Designing a minibinder against YjaB

The target is the putative N-acetyltransferase YjaB from Dyella.

Target sequence: MTLPISIRAASAADEPRITEVWEAAVRATHDFLAEEDIIFFRSFLPHIFGRLNVRVIERDGHVEGFIATNGHHVEALFVNPTLHGQGLGRRLLDQVITEAPSHPAWTTDVNEQNPQAVRFYRRYGFVEMGRSELDGSGRPFPLLHLVLRA

Starting binder sequence: MTEAERIMREFGEEIFRIEEEAESEEEAERRVFEAALEAYKRAYRAIHGEEAPAGVEETIRKIVAAFMDILGLRILPQ

A model of the two together, with the target as the first chain:
């Protein structure tokens, strides 16, 4: 019998599935991104996962979510959108926070236009500490800068 | 795989070569930006049949700079 839920360190073998989960989640939650934007960001993924601290969450032996951190900053947290509302994102975040000694403050940046992510982090206990705009070509994608206090 | 996806895969592979060849973080960022902008414009044209909007250069510059901050953890000790 397979275990229903487990969390582990990612390996290189996980990268194709992590990319699938990332793409499915982004397409579901970032409707302001055009097709060329999504495939552009996807092209960077192979180059960053080996440099970040990545944990995956498995359900019935399938990777269904991941969290990527750089120090105490959450760079990415994505769950298969067909499984939203089942606490997988919270379990991933709990994992990295409890692994950190001395209970440090944690930070992340979320697109303001992704209200599901904003609500998730706020319910977890993050508060807004700032905001910045991504401008340039006329497609601004503002970021909220969030902190979980130590 | 679509033509746009092929263009972007090739761009992703070029990043690897730039990391191996560049002698400074500044050179690497400049080369990644130039490759990224060209790939984005080509992919946009393949998808839409028209030129990318004016101002996309600045958006790509910001995205590449953010990406290079992550990669900089590997290049900075150089």
């Amino acid at each position: 019998m397979t275990l229903p839920i487990s969390i582990r360190a990612a390996s290189a073998a996980d990268e194709p599935r992590i990319t699938e989960v990332w793409e499915a989640a982004v397409r579901a939650t970032h409707d302001f991104l055009a097709e060329e934007d999504i495939i552009f960001f996807r092209s960077f993924l192979p180059h960053i996962f080996g440099r970040l601290n990545v944990r995956v969450i498995e359900r019935d032996g399938h990777v269904e979510g991941f969290i990527a951190t750089n120090g105490h900053h959450v760079e990415a947290l994505f769950v298969n959108p067909t499984l939203h509302g089942q606490g997988l994102g919270r379990r991933l975040l709990d994992q990295v926070i409890t692994e950190a000694p001395s209970h440090p403050a944690w930070t992340t940046d979320v697109n303001e236009q992704n209200p599901q992510a904003v609500r998730f982090y706020r319910r977890y206990g993050f508060v807004e500490m700032g905001r910045s705009e991504l401008d340039g070509s006329g497609r601004p994608f503002p970021l909220l800068h969030l902190v979980l206090r130590a | 795989m679509t033509e746009a996806e092929r263009i972007m895969r090739e761009f992703g592979e070029e990043i690897f070569r730039i990391e191996e060849e560049a002698e400074s973080e500044e050179e690497a960022e400049r080369r990644v930006f130039e490759a990224a902008l060209e790939a984005y414009k080509r992919a946009y044209r393949a998808i839409h049949g028209e030129e990318a909007p004016a101002g996309v250069e600045e958006t790509i510059r910001k995205i590449v700079a953010a990406f290079m901050d992550i990669l900089g953890l590997r290049i900075l000790p150089q």

All structures and outcomes here are computed predictions, and none has been tested in an experiment.

What does F11E do to the starting design, which serves as the first baseline? The binder's Phe11, in helix 1, rests against target Phe40 and Phe44.

Result: The variant is far inferior by the score and is set aside. It cannot be placed reliably on the target. The likely reason is that a charged glutamate is costly to bury against two aromatic rings, where phenylalanine offers a matching nonpolar surface.

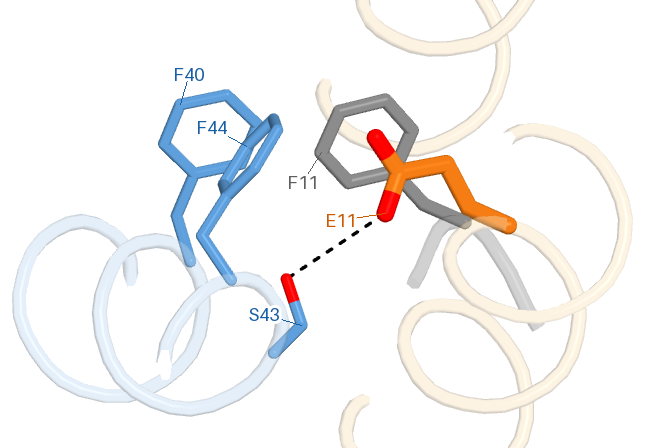
F11E is shown with the old side chain in gray, the new one in orange, and target Phe40, Ser43 and Phe44 in blue. In every panel, a dashed line is a polar contact in that particular model; the text counts only contacts that most of the models share.

How do I47K, E58L and F67W fare together? Binder Ile47, in helix 2, touches target Glu35 and Glu36. In the binder's helix 3, Glu58 has no consistent partner, while Phe67 meets target Phe44, His47 and Ile48.

Result: The combination is predicted to weaken binding greatly, so the baseline stays. No dependable binding arrangement emerges. Tryptophan may be too bulky for its site, but its effect cannot be separated from those of the other two mutations.

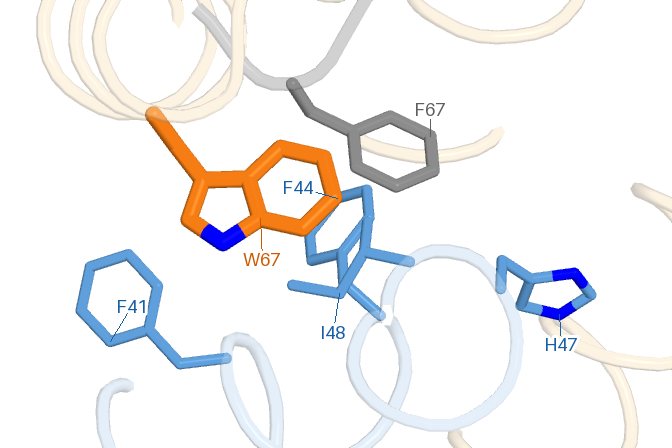
F67W is overlaid on the baseline's pose beside target Phe41, Phe44, His47 and Ile48.

What happens with F16Y, F67Y and I70G? Binder Phe16, in helix 1, lies against target His47, and binder Phe67 against target Phe44, His47 and Ile48. In the loop after helix 3, binder Ile70 touches target Ile48.

Result: This variant is superior by the score and becomes the baseline. Both tyrosines keep the old contacts, and Tyr67 adds packing and a backbone hydrogen bond with target Arg51. The Gly70 backbone bonds to target Asn70. The binder also shifts, bringing its Lys62, Leu76 and Pro77 against target Ser137, Ile48 and Leu33, respectively, while its Leu71 leaves target Arg51. Glycine's flexibility may permit the shift, though no single mutation can be credited.

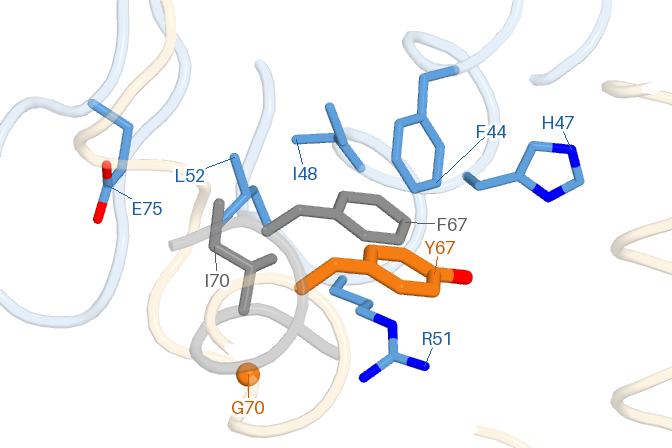
F67Y and I70G appear with target Phe44, His47, Ile48 and Arg51.

What is the effect of L71S? Binder Leu71, in helix 4, now makes a hydrogen bond from its backbone to target Asn70.

Result: The mutation is predicted to strengthen binding and is carried forward. Ser71 only grazes target Asn70, and the backbone of binder Met8 gains a hydrogen bond to target Ser43. These contacts do not clearly explain the gain, but a small polar residue may suit a position where leucine has no target surface to cover.

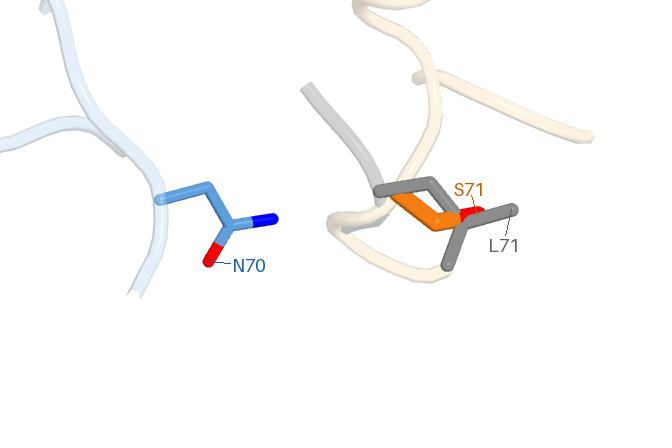
L71S is shown next to target Asn70.

How does E5F compare with the baseline? Binder Glu5, in helix 1, sits near target Glu35, another negative charge.

Result: By the score it is inferior, and Glu5 stays. Phe5 leans on target Arg42. Elsewhere, the backbone of binder Leu73 gains a hydrogen bond to target Glu75, while binder Gly70 loses its bond to target Asn70. Removing a possible repulsion is not enough, perhaps because glutamate is the better neighbor for the positive arginine.

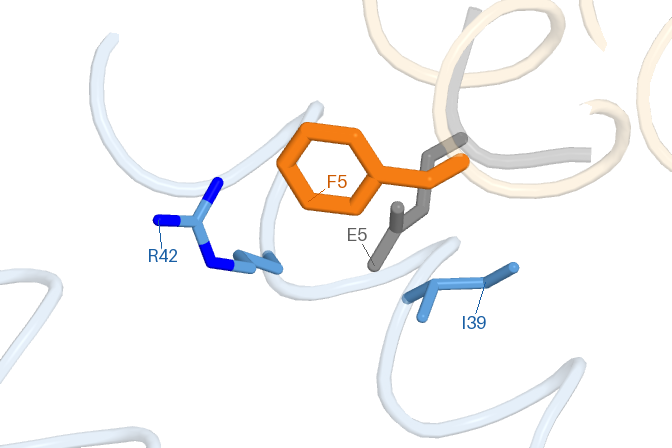
E5F is drawn with target Ile39 and Arg42.

What follows from combining I15R, Y16F and L76A? In the binder's helix 1, Ile15 touches target Phe44 and His47, and Tyr16 touches the same histidine. Leu76, in the binder's tail, contacts target Phe41, Leu45 and Ile48.

Result: Predicted binding weakens sharply, and none of the three is kept. The variant has no trustworthy position on the target. A charge at position 15 and the loss of nonpolar bulk at position 76 are both plausible causes, which this variant cannot tell apart.

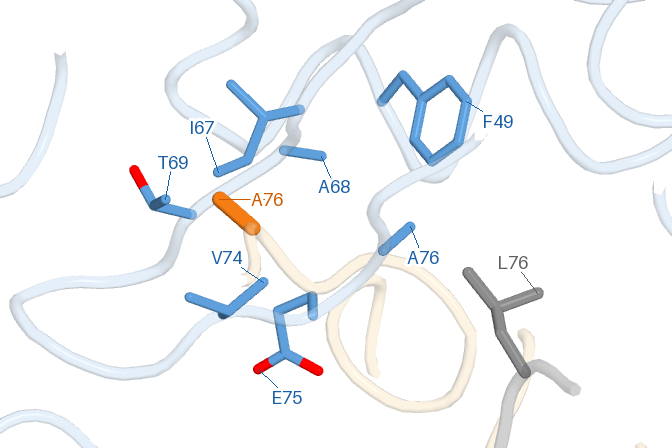
L76A is overlaid on the baseline's pose, with target Phe49, Ile67, Val74 and Glu75 among the residues drawn.

What does K62Y change? Binder Lys62, in helix 3, lies against Ser137 in a target loop.

Result: The variant is inferior by the score and is dropped. Tyr62 reaches target Gly136 as well as Ser137, and binder Ile75 meets target Ile48. However, binder Leu76 leaves target Phe41, and the backbone hydrogen bonds from binder Met8 and Gly70 disappear. Fitting a rigid ring against the loop may disturb the rest of the interface.

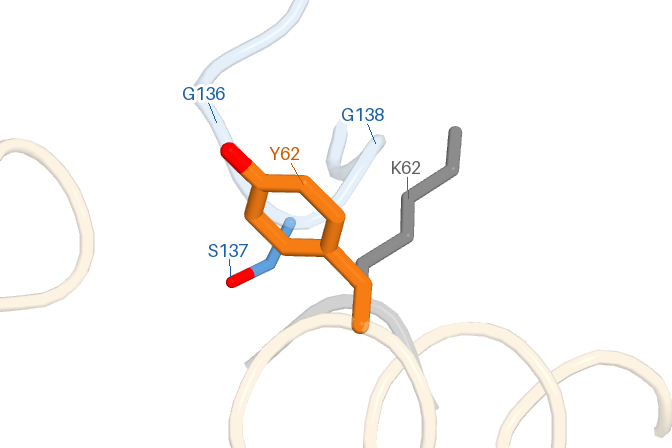
K62Y appears beside target Gly136, Ser137 and Gly138.

How does the design respond to Q78I? Gln78, the binder's last residue, packs against target Ala76, Val110 and Tyr121. Its side chain forms hydrogen bonds with target Thr108 and Tyr121 and the backbone of target Leu77 and Asp109, while its own backbone bonds to target His30 and Asn111.

Result: Binding is predicted to weaken, so Gln78 remains. Ile78 keeps the bonds made by its backbone and touches target Asp109, but its side chain cannot form hydrogen bonds. Losses elsewhere include the salt bridge from binder Glu19 to target Arg51. This site seems to favor an amide that can both donate and accept hydrogen bonds.

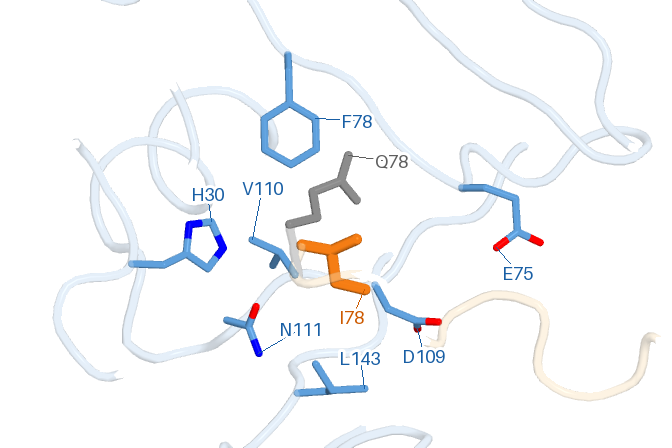
Q78I is shown among target His30, Asp109, Val110 and Asn111.

What do A4M, M8F and G12Q do in the binder's helix 1? Ala4 just brushes target Ile39. Met8 covers target Ile39 and Phe40 and bonds through its backbone to target Ser43, while the Gly12 backbone bonds to target His47.

Result: Far inferior by the score, this variant leaves the baseline unchanged. No reliable complex is predicted. All three mutations add bulk to one face of the helix and may hold it away from the target, though their separate effects are unknown.

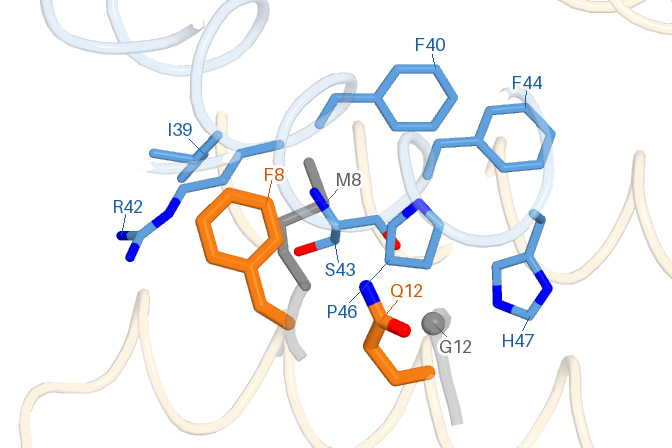
M8F and G12Q are overlaid on the baseline's pose near target Ile39, Phe40, Ser43 and His47.

What comes of G72L? Binder Gly72, in helix 4, makes no lasting contact with the target.

Result: This mutation is predicted to strengthen binding and joins the baseline. Leu72 nestles against target Phe41, Phe44 and Ile48. Binder Arg74 switches its salt bridge from target Asp109 to Glu75, and binder Phe11 gains contact with target Ser43. Covering the hydrophobic patch probably outweighs the loss of the backbone hydrogen bonds from binder Met8 and Gly70.

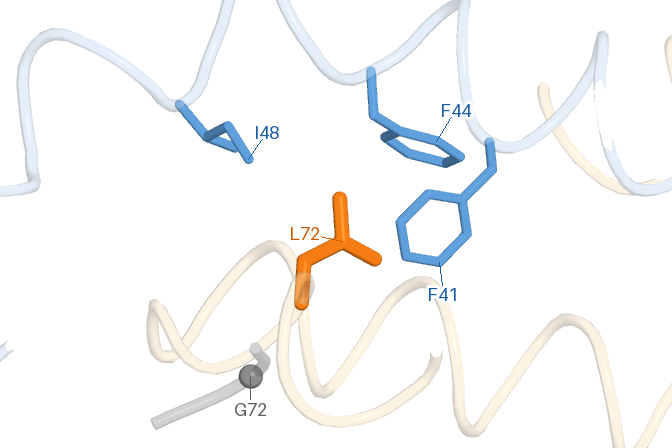
G72L is drawn with target Phe41, Phe44 and Ile48.

How does K62Y fare with Leu72 in the binder? Binder Lys62 still rests on target Ser137.

Result: The variant is far inferior by the score, and lysine is retained. Tyr62 keeps the serine contact, and binder Pro77 gains packing against target His30. However, binder Glu5, Thr59 and Ile75 lose their packing against target Ile39, Arg139 and Phe41, respectively. Again, the ring appears to fit at the expense of other contacts.

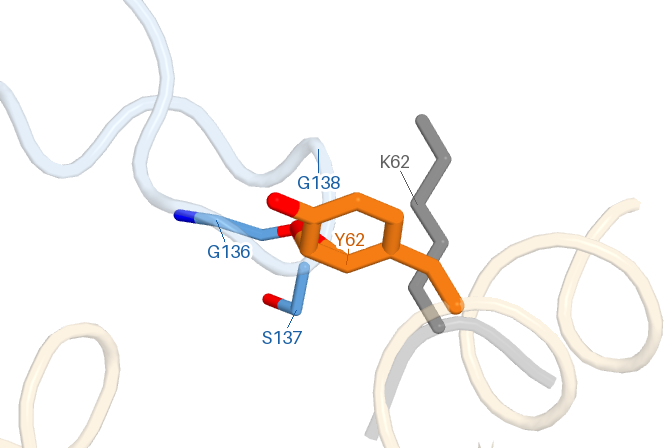
K62Y is shown with target Gly136, Ser137 and Gly138.

What difference does I75L make? Binder Ile75, in helix 4, touches target Phe41, Gly136 and Ser137.

Result: The swap is predicted to weaken binding and is not kept. Leu75 holds the first two contacts but loses the serine. Binder Gln78 gains contact with target Ala76, yet loses target Ala117 and its hydrogen bond to the backbone of target Leu77. Since leucine and isoleucine are the same size, the branching of the side chain probably matters for seating the tail.

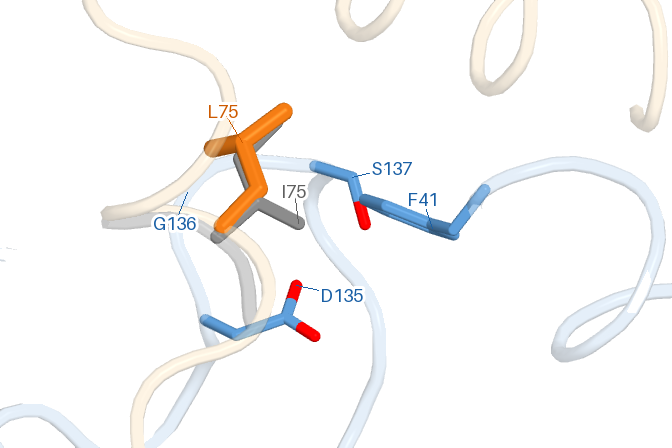
I75L appears with target Phe41, Asp135, Gly136 and Ser137.

What does L76A do alone? In this baseline, binder Leu76 sits against target Trp22, Leu33 and Phe41.

Result: It is inferior by the score, so Leu76 stays. Ala76 reaches only target Phe41. Its neighbors rearrange, with binder Ile75 leaving target Phe41 and Ser137, and binder Pro77 meeting target Trp22 but losing its hydrogen bond to target His30. A methyl group is probably too small to fill this hydrophobic site.

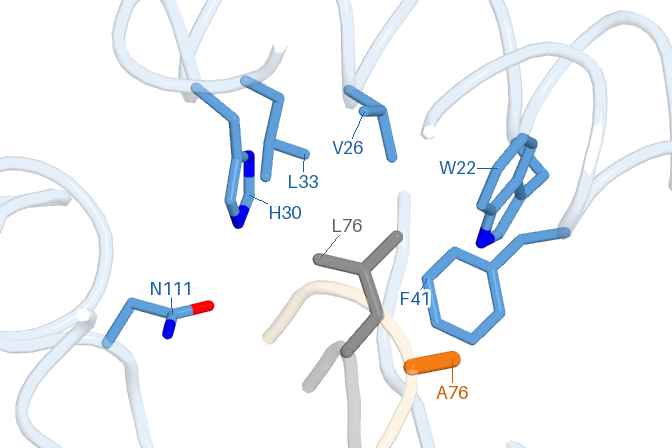
L76A is shown among target Trp22, His30, Leu33 and Phe41.

What happens when Y67F restores the original residue? Binder Tyr67 contacts target Phe44, His47, Ile48 and Arg51, bonding to the arginine through both its side chain and its backbone.

Result: The two designs are about level by the score, and the baseline keeps Tyr67. Phe67 loses the packing and side-chain hydrogen bond with target Arg51 but retains the rest. The ring therefore seems to matter more than its hydroxyl.

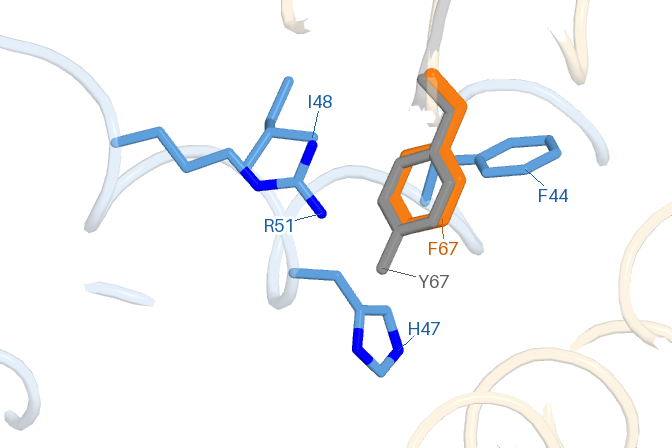
Y67F is drawn beside target Phe44, His47, Ile48 and Arg51.

How does T59R affect the design? Binder Thr59, in helix 3, touches target Arg139.

Result: Predicted binding is essentially unchanged, and Thr59 stays. Arg59 forms a salt bridge with target Asp37 and lies against target Ser137 and Arg139. Repulsion between the two arginines may cancel the benefit of the new bridge.

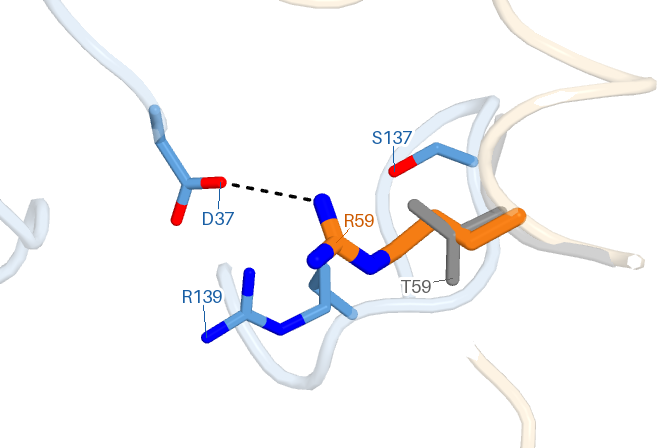
T59R appears with target Asp37, Ser137 and Arg139.

What is the outcome of K62G? The mutation removes the side chain of binder Lys62, which contacts target Ser137.

Result: Binding is predicted to weaken greatly, and the baseline stands. Gly62 hardly reaches target Gly136 and Ser137. In the binder's tail, Leu76 leaves target Leu33, and Pro77 trades packing against target Asp109 and Val110 for target His30 and Leu33. Glycine may also loosen helix 3. Given the tyrosine variants, this position seems to prefer a long, flexible side chain that favors a helix.

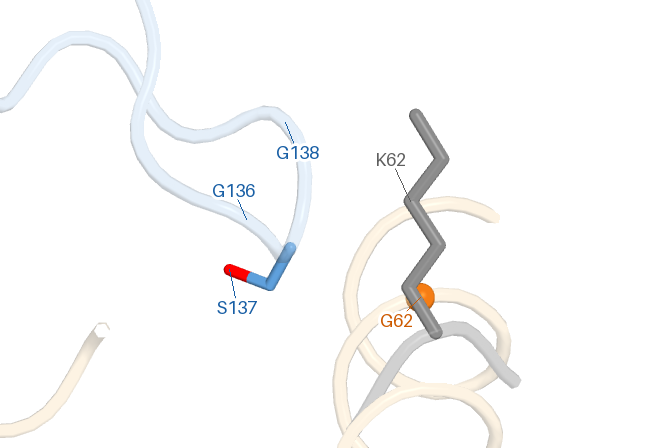
K62G is shown near target Gly136, Ser137 and Gly138.

What do I63N, Y67F and P77E do together? Binder Ile63, in helix 3, touches target Phe40, Phe44 and Ser137, and binder Tyr67 meets target Phe44, His47, Ile48 and Arg51. Binder Pro77 lies against target Asp109, Val110, Asn111 and Leu143, with a backbone hydrogen bond to target His30.

Result: By the score the variant is far inferior, and it is not adopted. Asn63 touches target Phe40 and Phe41 and bonds to target Ser137, but leaves target Phe44. Phe67 makes no hydrogen bonds to the target, and Glu77 retains only target Asp109, a like charge. Because Y67F alone changes little, the cost probably comes from the polar residue at position 63, the charge at position 77, or both.

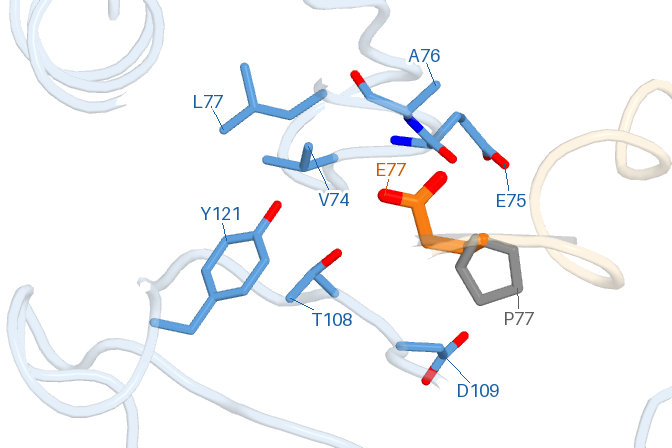
P77E is drawn with target Glu75, Thr108, Asp109 and Tyr121.

The best design overall carries F16Y, F67Y, I70G, L71S and G72L. It is far superior to the start by the score, and its interface is predicted with confidence.

Final binder sequence: MTEAERIMREFGEEIYRIEEEAESEEEAERRVFEAALEAYKRAYRAIHGEEAPAGVEETIRKIVAAYMDGSLLRILPQ

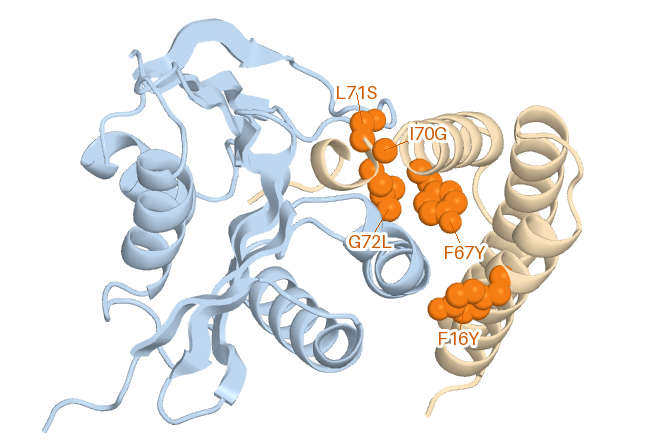
The whole final complex shows the target in pale blue and the binder in pale orange, with side chains that differ from the start as orange spheres.

What does this target want from a binder? The predictions favor nonpolar cover for target Phe40, Phe41, Phe44 and Ile48, supplied by binder Met8, Phe11, Ile15, Ile63, Leu72 and either tyrosine or phenylalanine at position 67. Toward the binder's end, they favor isoleucine at 75, leucine at 76 against target Trp22 and Leu33, and a hydrogen-bonding glutamine at 78. Lysine is preferred at binder position 62 and serine at 71. Binder Gly12, Gly70 and Pro77 may help too, though they are changed only alongside other mutations.

The predictions disfavor a charge against the target's aromatic patch, tyrosine or glycine at binder position 62, phenylalanine at 5, and probably added bulk where helix 1 meets the target. A new local contact is best judged together with what it displaces elsewhere in the interface.